Client: My target is a LytTr DNA-binding domain protein from Prevotellaceae, possibly just one domain of it.

Target sequence: MENKLCFSVYGELYVVDLDRMLYFEADDHYTHVYYSSGTHFMIPFGLAKVEAALSNKGRAGDAFLRLGRKYIVNIRRVFHVNAVKQVAVLADDHGTNYTLRLPKPVLRMLMEDISGKPQITTTQS

Starting nanobody (VHH): QVQLVESGGALVQPGGSLRLSCAASGFTFSSSSMDWYRQAPGKEREWVAGISYYDSVKSYEDSVKGRFTISRDDARNTVYLQMNSLKPEDTAVYYCAKRYYSGNLETYINWGQGTQVTVSS

This is the structural model for those sequences.
Amino acid sequence: MENKLCFSVYGELYVVDLDRMLYFEADDHYTHVYYSSGTHFMIPFGLAKVEAALSNKGRAGDAFLRLGRKYIVNIRRVFHVNAVKQVAVLADDHGTNYTLRLPKPVLRMLMEDISGKPQITTTQS
Amino acid sequence: QVQLVESGGALVQPGGSLRLSCAASGFTFSSSSMDWYRQAPGKEREWVAGISYYDSVKSYEDSVKGRFTISRDDARNTVYLQMNSLKPEDTAVYYCAKRYYSGNLETYINWGQGTQVTVSS
Repeated sequence: MENKLCFSVYGELYVVDLDRMLYFEADDHYTHVYYSSGTHFMIPFGLAKVEAALSNKGRAGDAFLRLGRKYIVNIRRVFHVNAVKQVAVLADDHGTNYTLRLPKPVLRMLMEDISGKPQITTTQS
Repeated sequence: QVQLVESGGALVQPGGSLRLSCAASGFTFSSSSMDWYRQAPGKEREWVAGISYYDSVKSYEDSVKGRFTISRDDARNTVYLQMNSLKPEDTAVYYCAKRYYSGNLETYINWGQGTQVTVSS
């Protein structure tokens, strides 16, 4: 059972449980880890290092999608995307909503990846 | 329609090198993370390397680290796998892949046809 990311730094080990993940948020050289339980902590590694580690997890990492500079989200927790309002909304285990503000191009990419079809700017409304 | 076309597979001696290419079309390549997988005879398809769309972050399966290099050219909608110091255990069909999610948010991987790499004396 290898659904955990482990990050070692001198004298420390950070363990991130992927089964509990809601999303990751960049904060300069740190990453905020938000669990679906509502637990939040920081790790002293940037989001690029987290993304590389997730890629190495094979199937366990496949549900995690980089959304622009700021976020990596567990796609299975997304329940609403609105490119016009520039939001993606996730829900934790307790029904609490987390609204992520994202640029329209990033949200169109997310919608393309979910639908399996390219998002073409075809709407005029 | 999504299309992924791998090329560059060949028969090569141990210690040799190959460069694989994957031409992509039918989706927005510059905002897509891309992967290489391989499947040896009688084995399940396994992940080899990945490259993200944001800052081209690269990752590798442990057995290929230091020997394989993934890269991308967004202007040509192409992902590459440079394979050096090839070993017989690298013998496999190599697949380029694009990850998608179904309407139920289940992961779905779109595959190319594959290119055969054979490492033997």

Where does the nanobody sit?

Consultant: On a mostly helical site spanning target residues A48 to V78 and P105 to G116, with a short strand at F64 to L67. Numbering is sequential along each chain and follows no antibody scheme. The structures and binding effects, however plausible, are computed rather than measured.

Client: Will the target be bound less tightly after T107P, in CDR3?

Consultant: Yes, far less tightly, by prediction. The binder's T107 rests against target D62, while the proline variant has no reliable placement on the target. Proline restricts the backbone, which may not suit the loop in this particular sequence. The starting design remains the current lead.

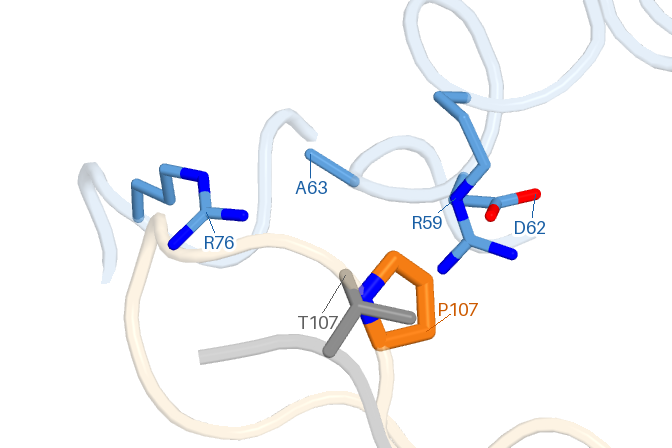
T107P overlaid on the earlier pose, with the old side chain gray, the new one orange, and target R59, D62, A63 and R76 blue. Dashes in these pictures mark polar contacts in a single prediction; the description keeps to bonds found in a majority of the models.

Client: Is S31M, in CDR1, likely to be harmful to binding?

Consultant: No, likely beneficial. Serine touches target M109, and methionine keeps that contact while also reaching V106. The longer, nonpolar side chain probably covers this hydrophobic patch of helix better. This variant becomes the current lead.

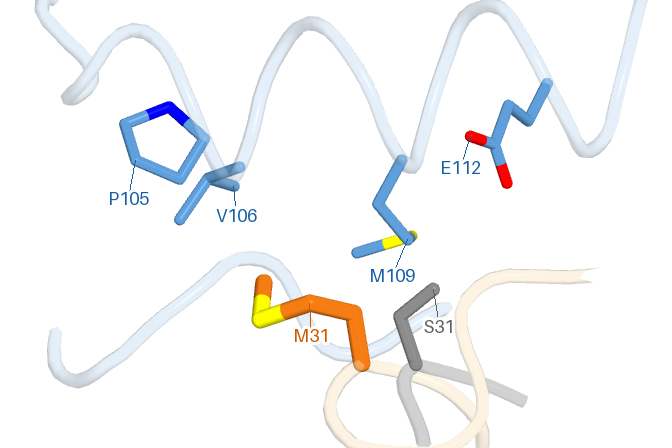
S31M beside target P105, V106, M109 and E112.

Client: For my report, what is the expected effect of Y53F, in CDR2?

Consultant: It is expected to diminish binding greatly. The binder's Y53 lies against target R66 and M109 and hydrogen-bonds to the backbone of R66 and G68. With phenylalanine, no dependable complex emerges. Since only the hydroxyl is removed, those hydrogen bonds appear to be an anchor.

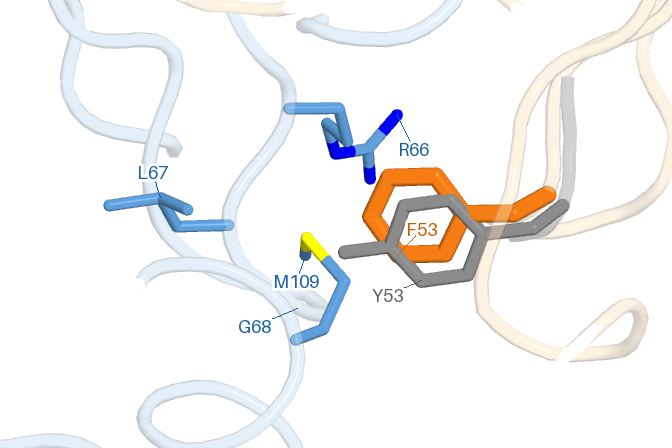
Y53F overlaid on the earlier pose, with target R66, L67, G68 and M109.

Client: Will Y108T, in CDR3, loosen the hold on the target?

Consultant: Yes, the predicted hold is much looser. The binder's Y108 has no consistent target contact in the current lead, yet threonine leaves the binding position uncertain. The contacts don't explain this; perhaps the ring supports the loop's shape.

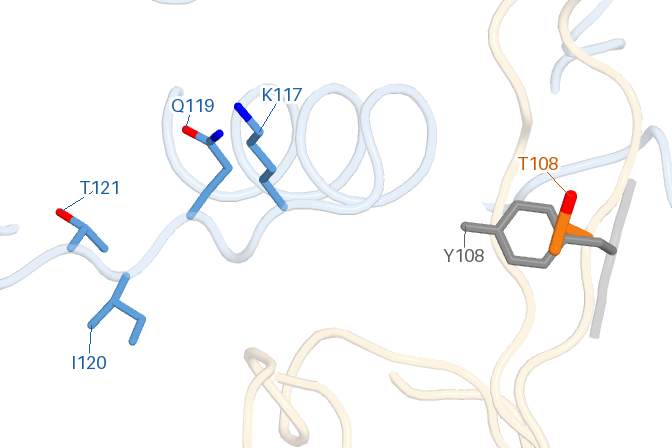
Y108T with target K117, Q119, I120 and T121.

Client: Is Y101G, in the same loop, likely to hurt binding?

Consultant: Yes, likely very harmful. The binder's Y101 sits against target I75 and D113, hydrogen-bonds to the backbone of D62, and forms a backbone-to-backbone hydrogen bond with D113. The glycine variant cannot be placed with confidence. Glycine removes the whole side chain and makes the backbone more flexible, so it plausibly undermines both kinds of interaction.

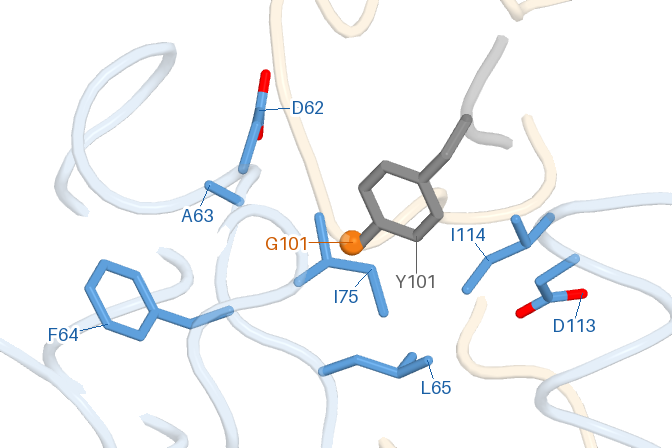
Y101G overlaid on the earlier pose, with target residues including D62, I75, D113 and I114.

Client: In brief, what should I expect from I109Q, also in CDR3?

Consultant: Expect sharply diminished binding. Isoleucine only grazes target D62, and glutamine gives no trustworthy bound arrangement. So slight a contact hardly accounts for the loss, though the nonpolar side chain may help organize the nanobody itself.

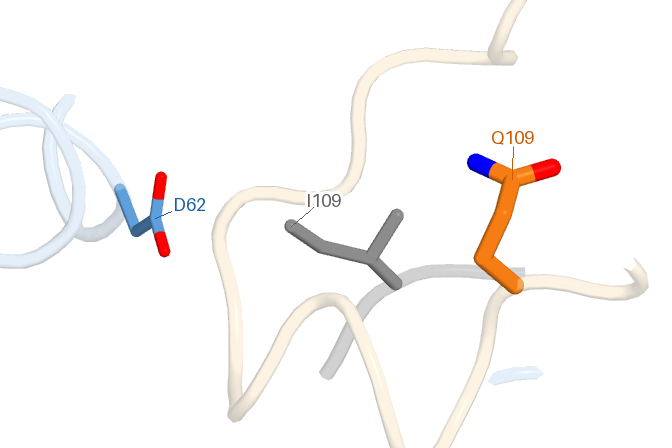
I109Q near target D62.

Client: Will the target be bound less tightly after S102D, in CDR3?

Consultant: No, more tightly, according to the prediction. Serine and aspartate both just brush target I114, while elsewhere the binder's Y108 gains a contact with target G116. The benefit may be indirect, through the way the loop settles. The current lead now carries S31M and S102D.

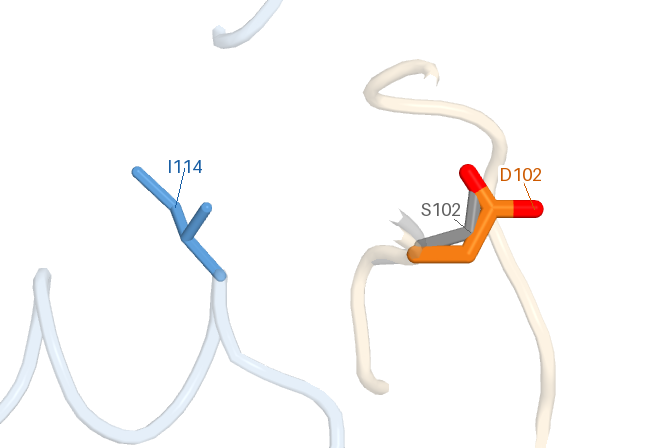
S102D near target I114.

Client: Is Y54M, in CDR2, likely to be harmful?

Consultant: Yes, likely severely so. The binder's Y54 lies against target R66, G68 and R69, and with methionine there is no convincing fit. A flat aromatic ring can stack against arginine side chains and exposed backbone, which a flexible methionine probably does less well.

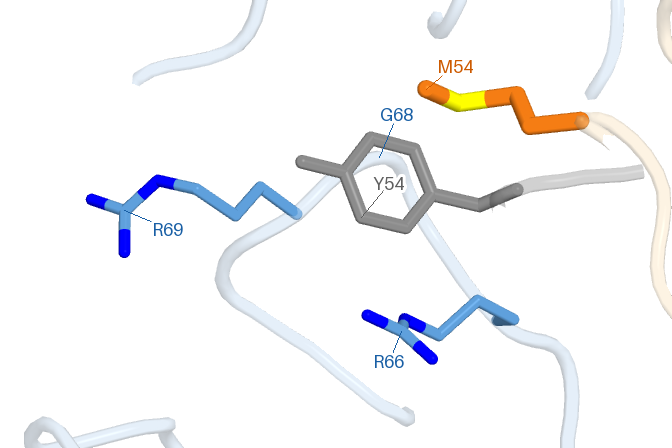
Y54M overlaid on the earlier pose, with target R66, G68 and R69.

Client: What is the expected effect of E106Q, in CDR3?

Consultant: It is expected to have essentially no effect on binding. Glutamate forms a salt bridge with target R76, which neutral glutamine scarcely touches. Meanwhile, the binder's Y101 gains a backbone hydrogen bond with target S115. Either that compensates or the salt bridge contributes little. The current lead keeps E106.

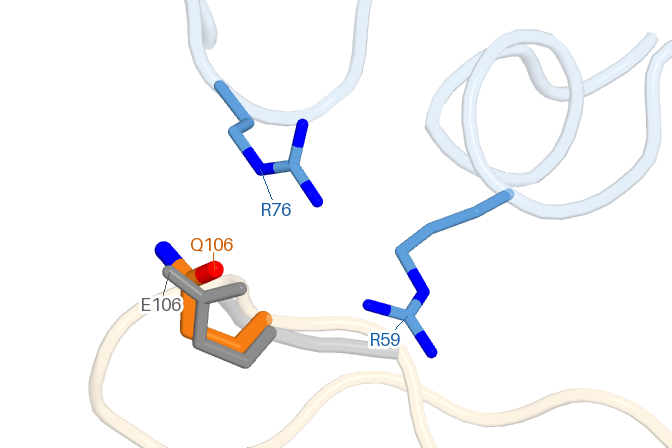
E106Q with target R59 and R76.

Client: Will binding be weaker after Y100S, in that loop too?

Consultant: Yes, it is predicted to be far weaker. The binder's Y100 leans on target D113 and G116, at the end of a helix, and the serine variant finds no well-defined position. Serine keeps a hydroxyl but presumably lacks the reach and surface of the ring.

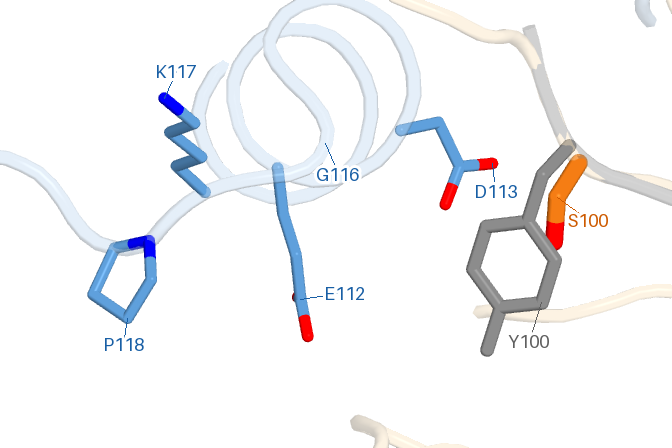
Y100S with target E112, D113, G116, K117 and P118.

Client: Is T107P likely to be harmful when made on the current lead?

Consultant: No, here it is likely beneficial. Proline rests on target D62 as threonine does, while the binder's Y101 adds contacts with target A63 and I114, and its L105 adds one with I75. Proline may hold CDR3 in a shape that seats these neighbors more closely.

The same edit fares far worse in the starting design, so its effect seems to depend on S31M, S102D or both; these variants cannot tell us which. T107P joins them in the current lead.

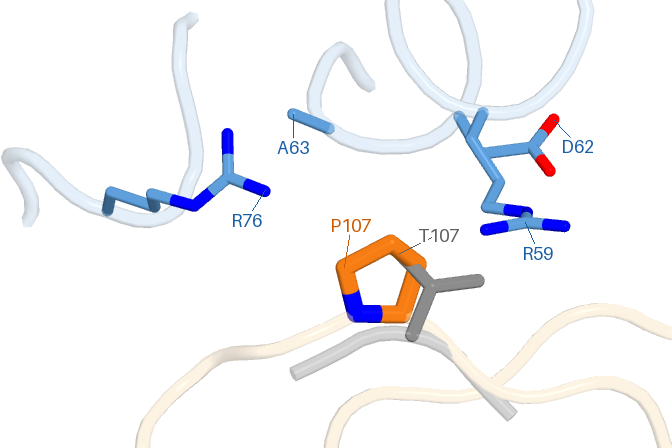
T107P beside target R59, D62, A63 and R76.

Client: What is the short answer on P107K, at that same position?

Consultant: It is expected to diminish binding greatly. Lysine keeps the contact with target D62 and even adds a salt bridge to it. However, the binder's R99 loses its packing on D62 and its hydrogen bond to that residue's backbone, and framework W47 loses contact with target S55. Lysine may compete with R99 while also giving up proline's rigidity. A new salt bridge can cost more than it brings.

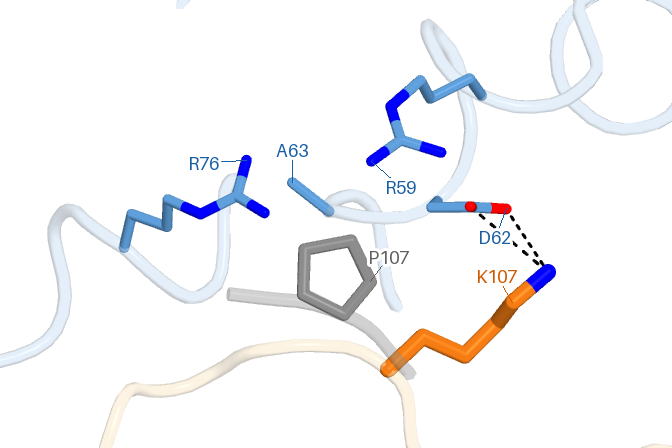
P107K beside target R59, D62, A63 and R76.

Client: Will the target be held less tightly after R99Y, in CDR3?

Consultant: Yes, much less tightly, as modelled. The arginine presses against target D62, forms a salt bridge with it, and hydrogen-bonds to the backbone of D62 and F64. The tyrosine variant has no reliable binding position, probably because a neutral ring cannot replace arginine's charge and multiple hydrogen-bond donors.

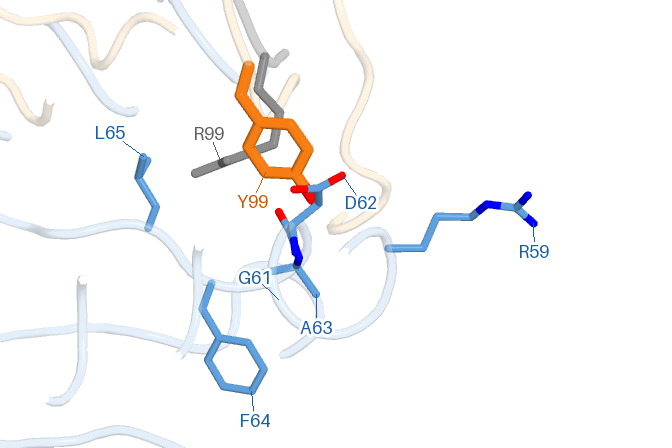
R99Y overlaid on the earlier pose, with target residues including R59, D62, A63 and F64.

Client: Is Y54V, in CDR2, likely to harm binding?

Consultant: Yes, likely by a wide margin. Tyrosine covers target R66, G68 and R69, whereas valine leaves the whole placement in doubt. With both methionine and valine faring badly, hydrophobicity alone seems insufficient, although neither variant separates the role of the ring from that of its hydroxyl.

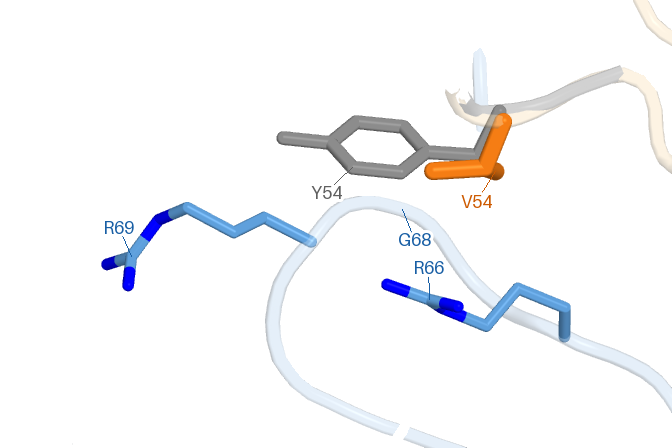
Y54V overlaid on the earlier pose, with target R66, G68 and R69.

Client: What effect should I report for S52K, also in CDR2?

Consultant: A large expected drop in binding. Serine only skims target E51, while lysine lies against it and hydrogen-bonds to target S55. But the binder's V57 and S59 lose their respective contacts with target A48 and A52. The long side chain may push this part of CDR2 off the helix.

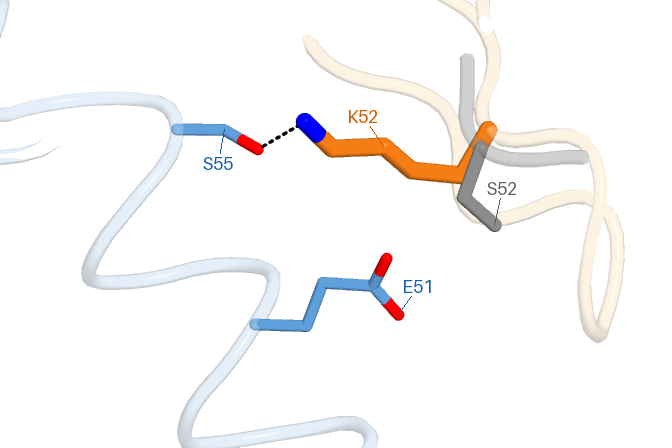
S52K beside target E51 and S55.

Client: Will the target be bound less tightly after Y100D, in CDR3?

Consultant: Yes, less tightly, in the prediction. In the current lead, the tyrosine rests on target D113. Aspartate replaces that contact with a negative charge close to D113's own, so repulsion probably adds to the loss of the ring.

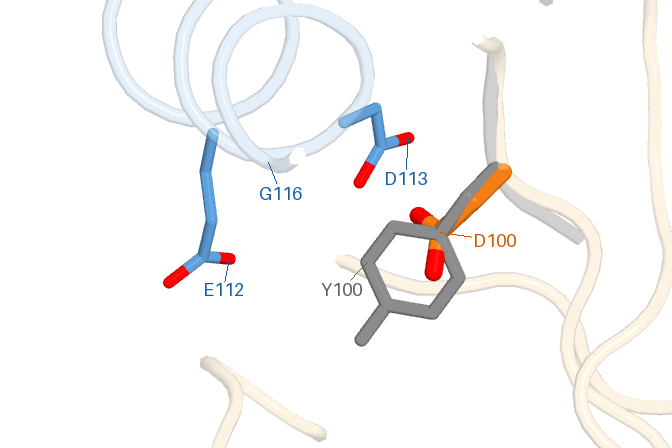
Y100D with target E112, D113 and G116.

Client: Is D102I, in the same loop, likely to be harmful?

Consultant: Yes, likely very harmful. Aspartate and isoleucine each make only glancing contact with target I114, so the contacts offer no explanation. Aspartate's advantage over both serine and isoleucine may reflect its charge or the loop shapes it favors.

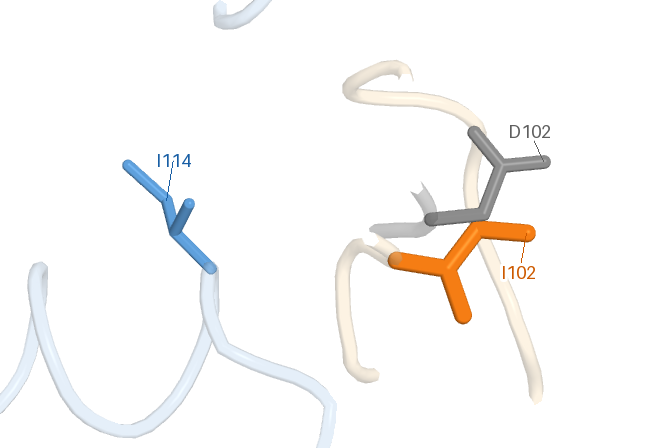
D102I near target I114.

Client: Which design comes out best overall?

Consultant: The one carrying S31M, S102D and T107P. It is predicted to bind far better than the starting design, and its interface is modelled with confidence.

Its sequence is: QVQLVESGGALVQPGGSLRLSCAASGFTFSMSSMDWYRQAPGKEREWVAGISYYDSVKSYEDSVKGRFTISRDDARNTVYLQMNSLKPEDTAVYYCAKRYYDGNLEPYINWGQGTQVTVSS

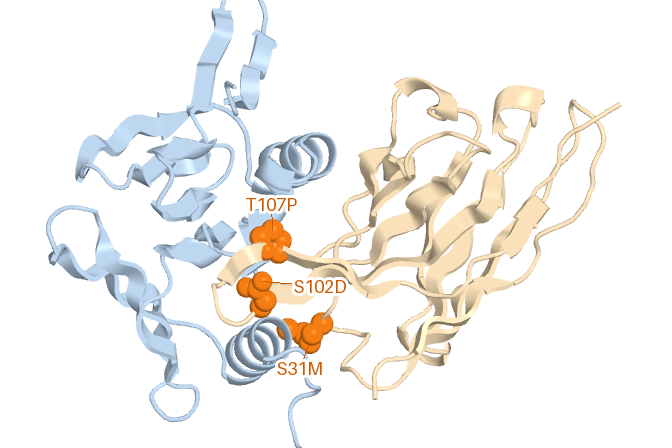
The whole final complex, with the target pale blue, the binder pale orange, and the side chains changed by S31M, S102D and T107P as orange spheres.

Client: What does this target want from a binder?

Consultant: The predictions favor an interface built on tyrosines and one well-placed arginine. In CDR2, Y53 offers its hydroxyl to the target backbone, and Y54 lies against target R66 and R69. In CDR3, R99 engages target D62, Y100 covers D113, and Y101 spans from D62 to I114.

Around that core, they favor methionine at binder position 31 for target V106 and M109, aspartate at 102 and, with those two present, proline at 107. Binder position 106 accepts glutamate or glutamine. The binder's T28 hydrogen-bonds to target E112 and its K98 pairs with D113, though no variant tests either.

The predictions argue against replacing those tyrosines or R99, placing a negative charge beside target D113, or putting lysine at binder position 52 or 107, where new contacts come at the expense of existing ones. They also favor keeping the binder's D102, Y108 and I109, which appear to matter despite having little contact with the target.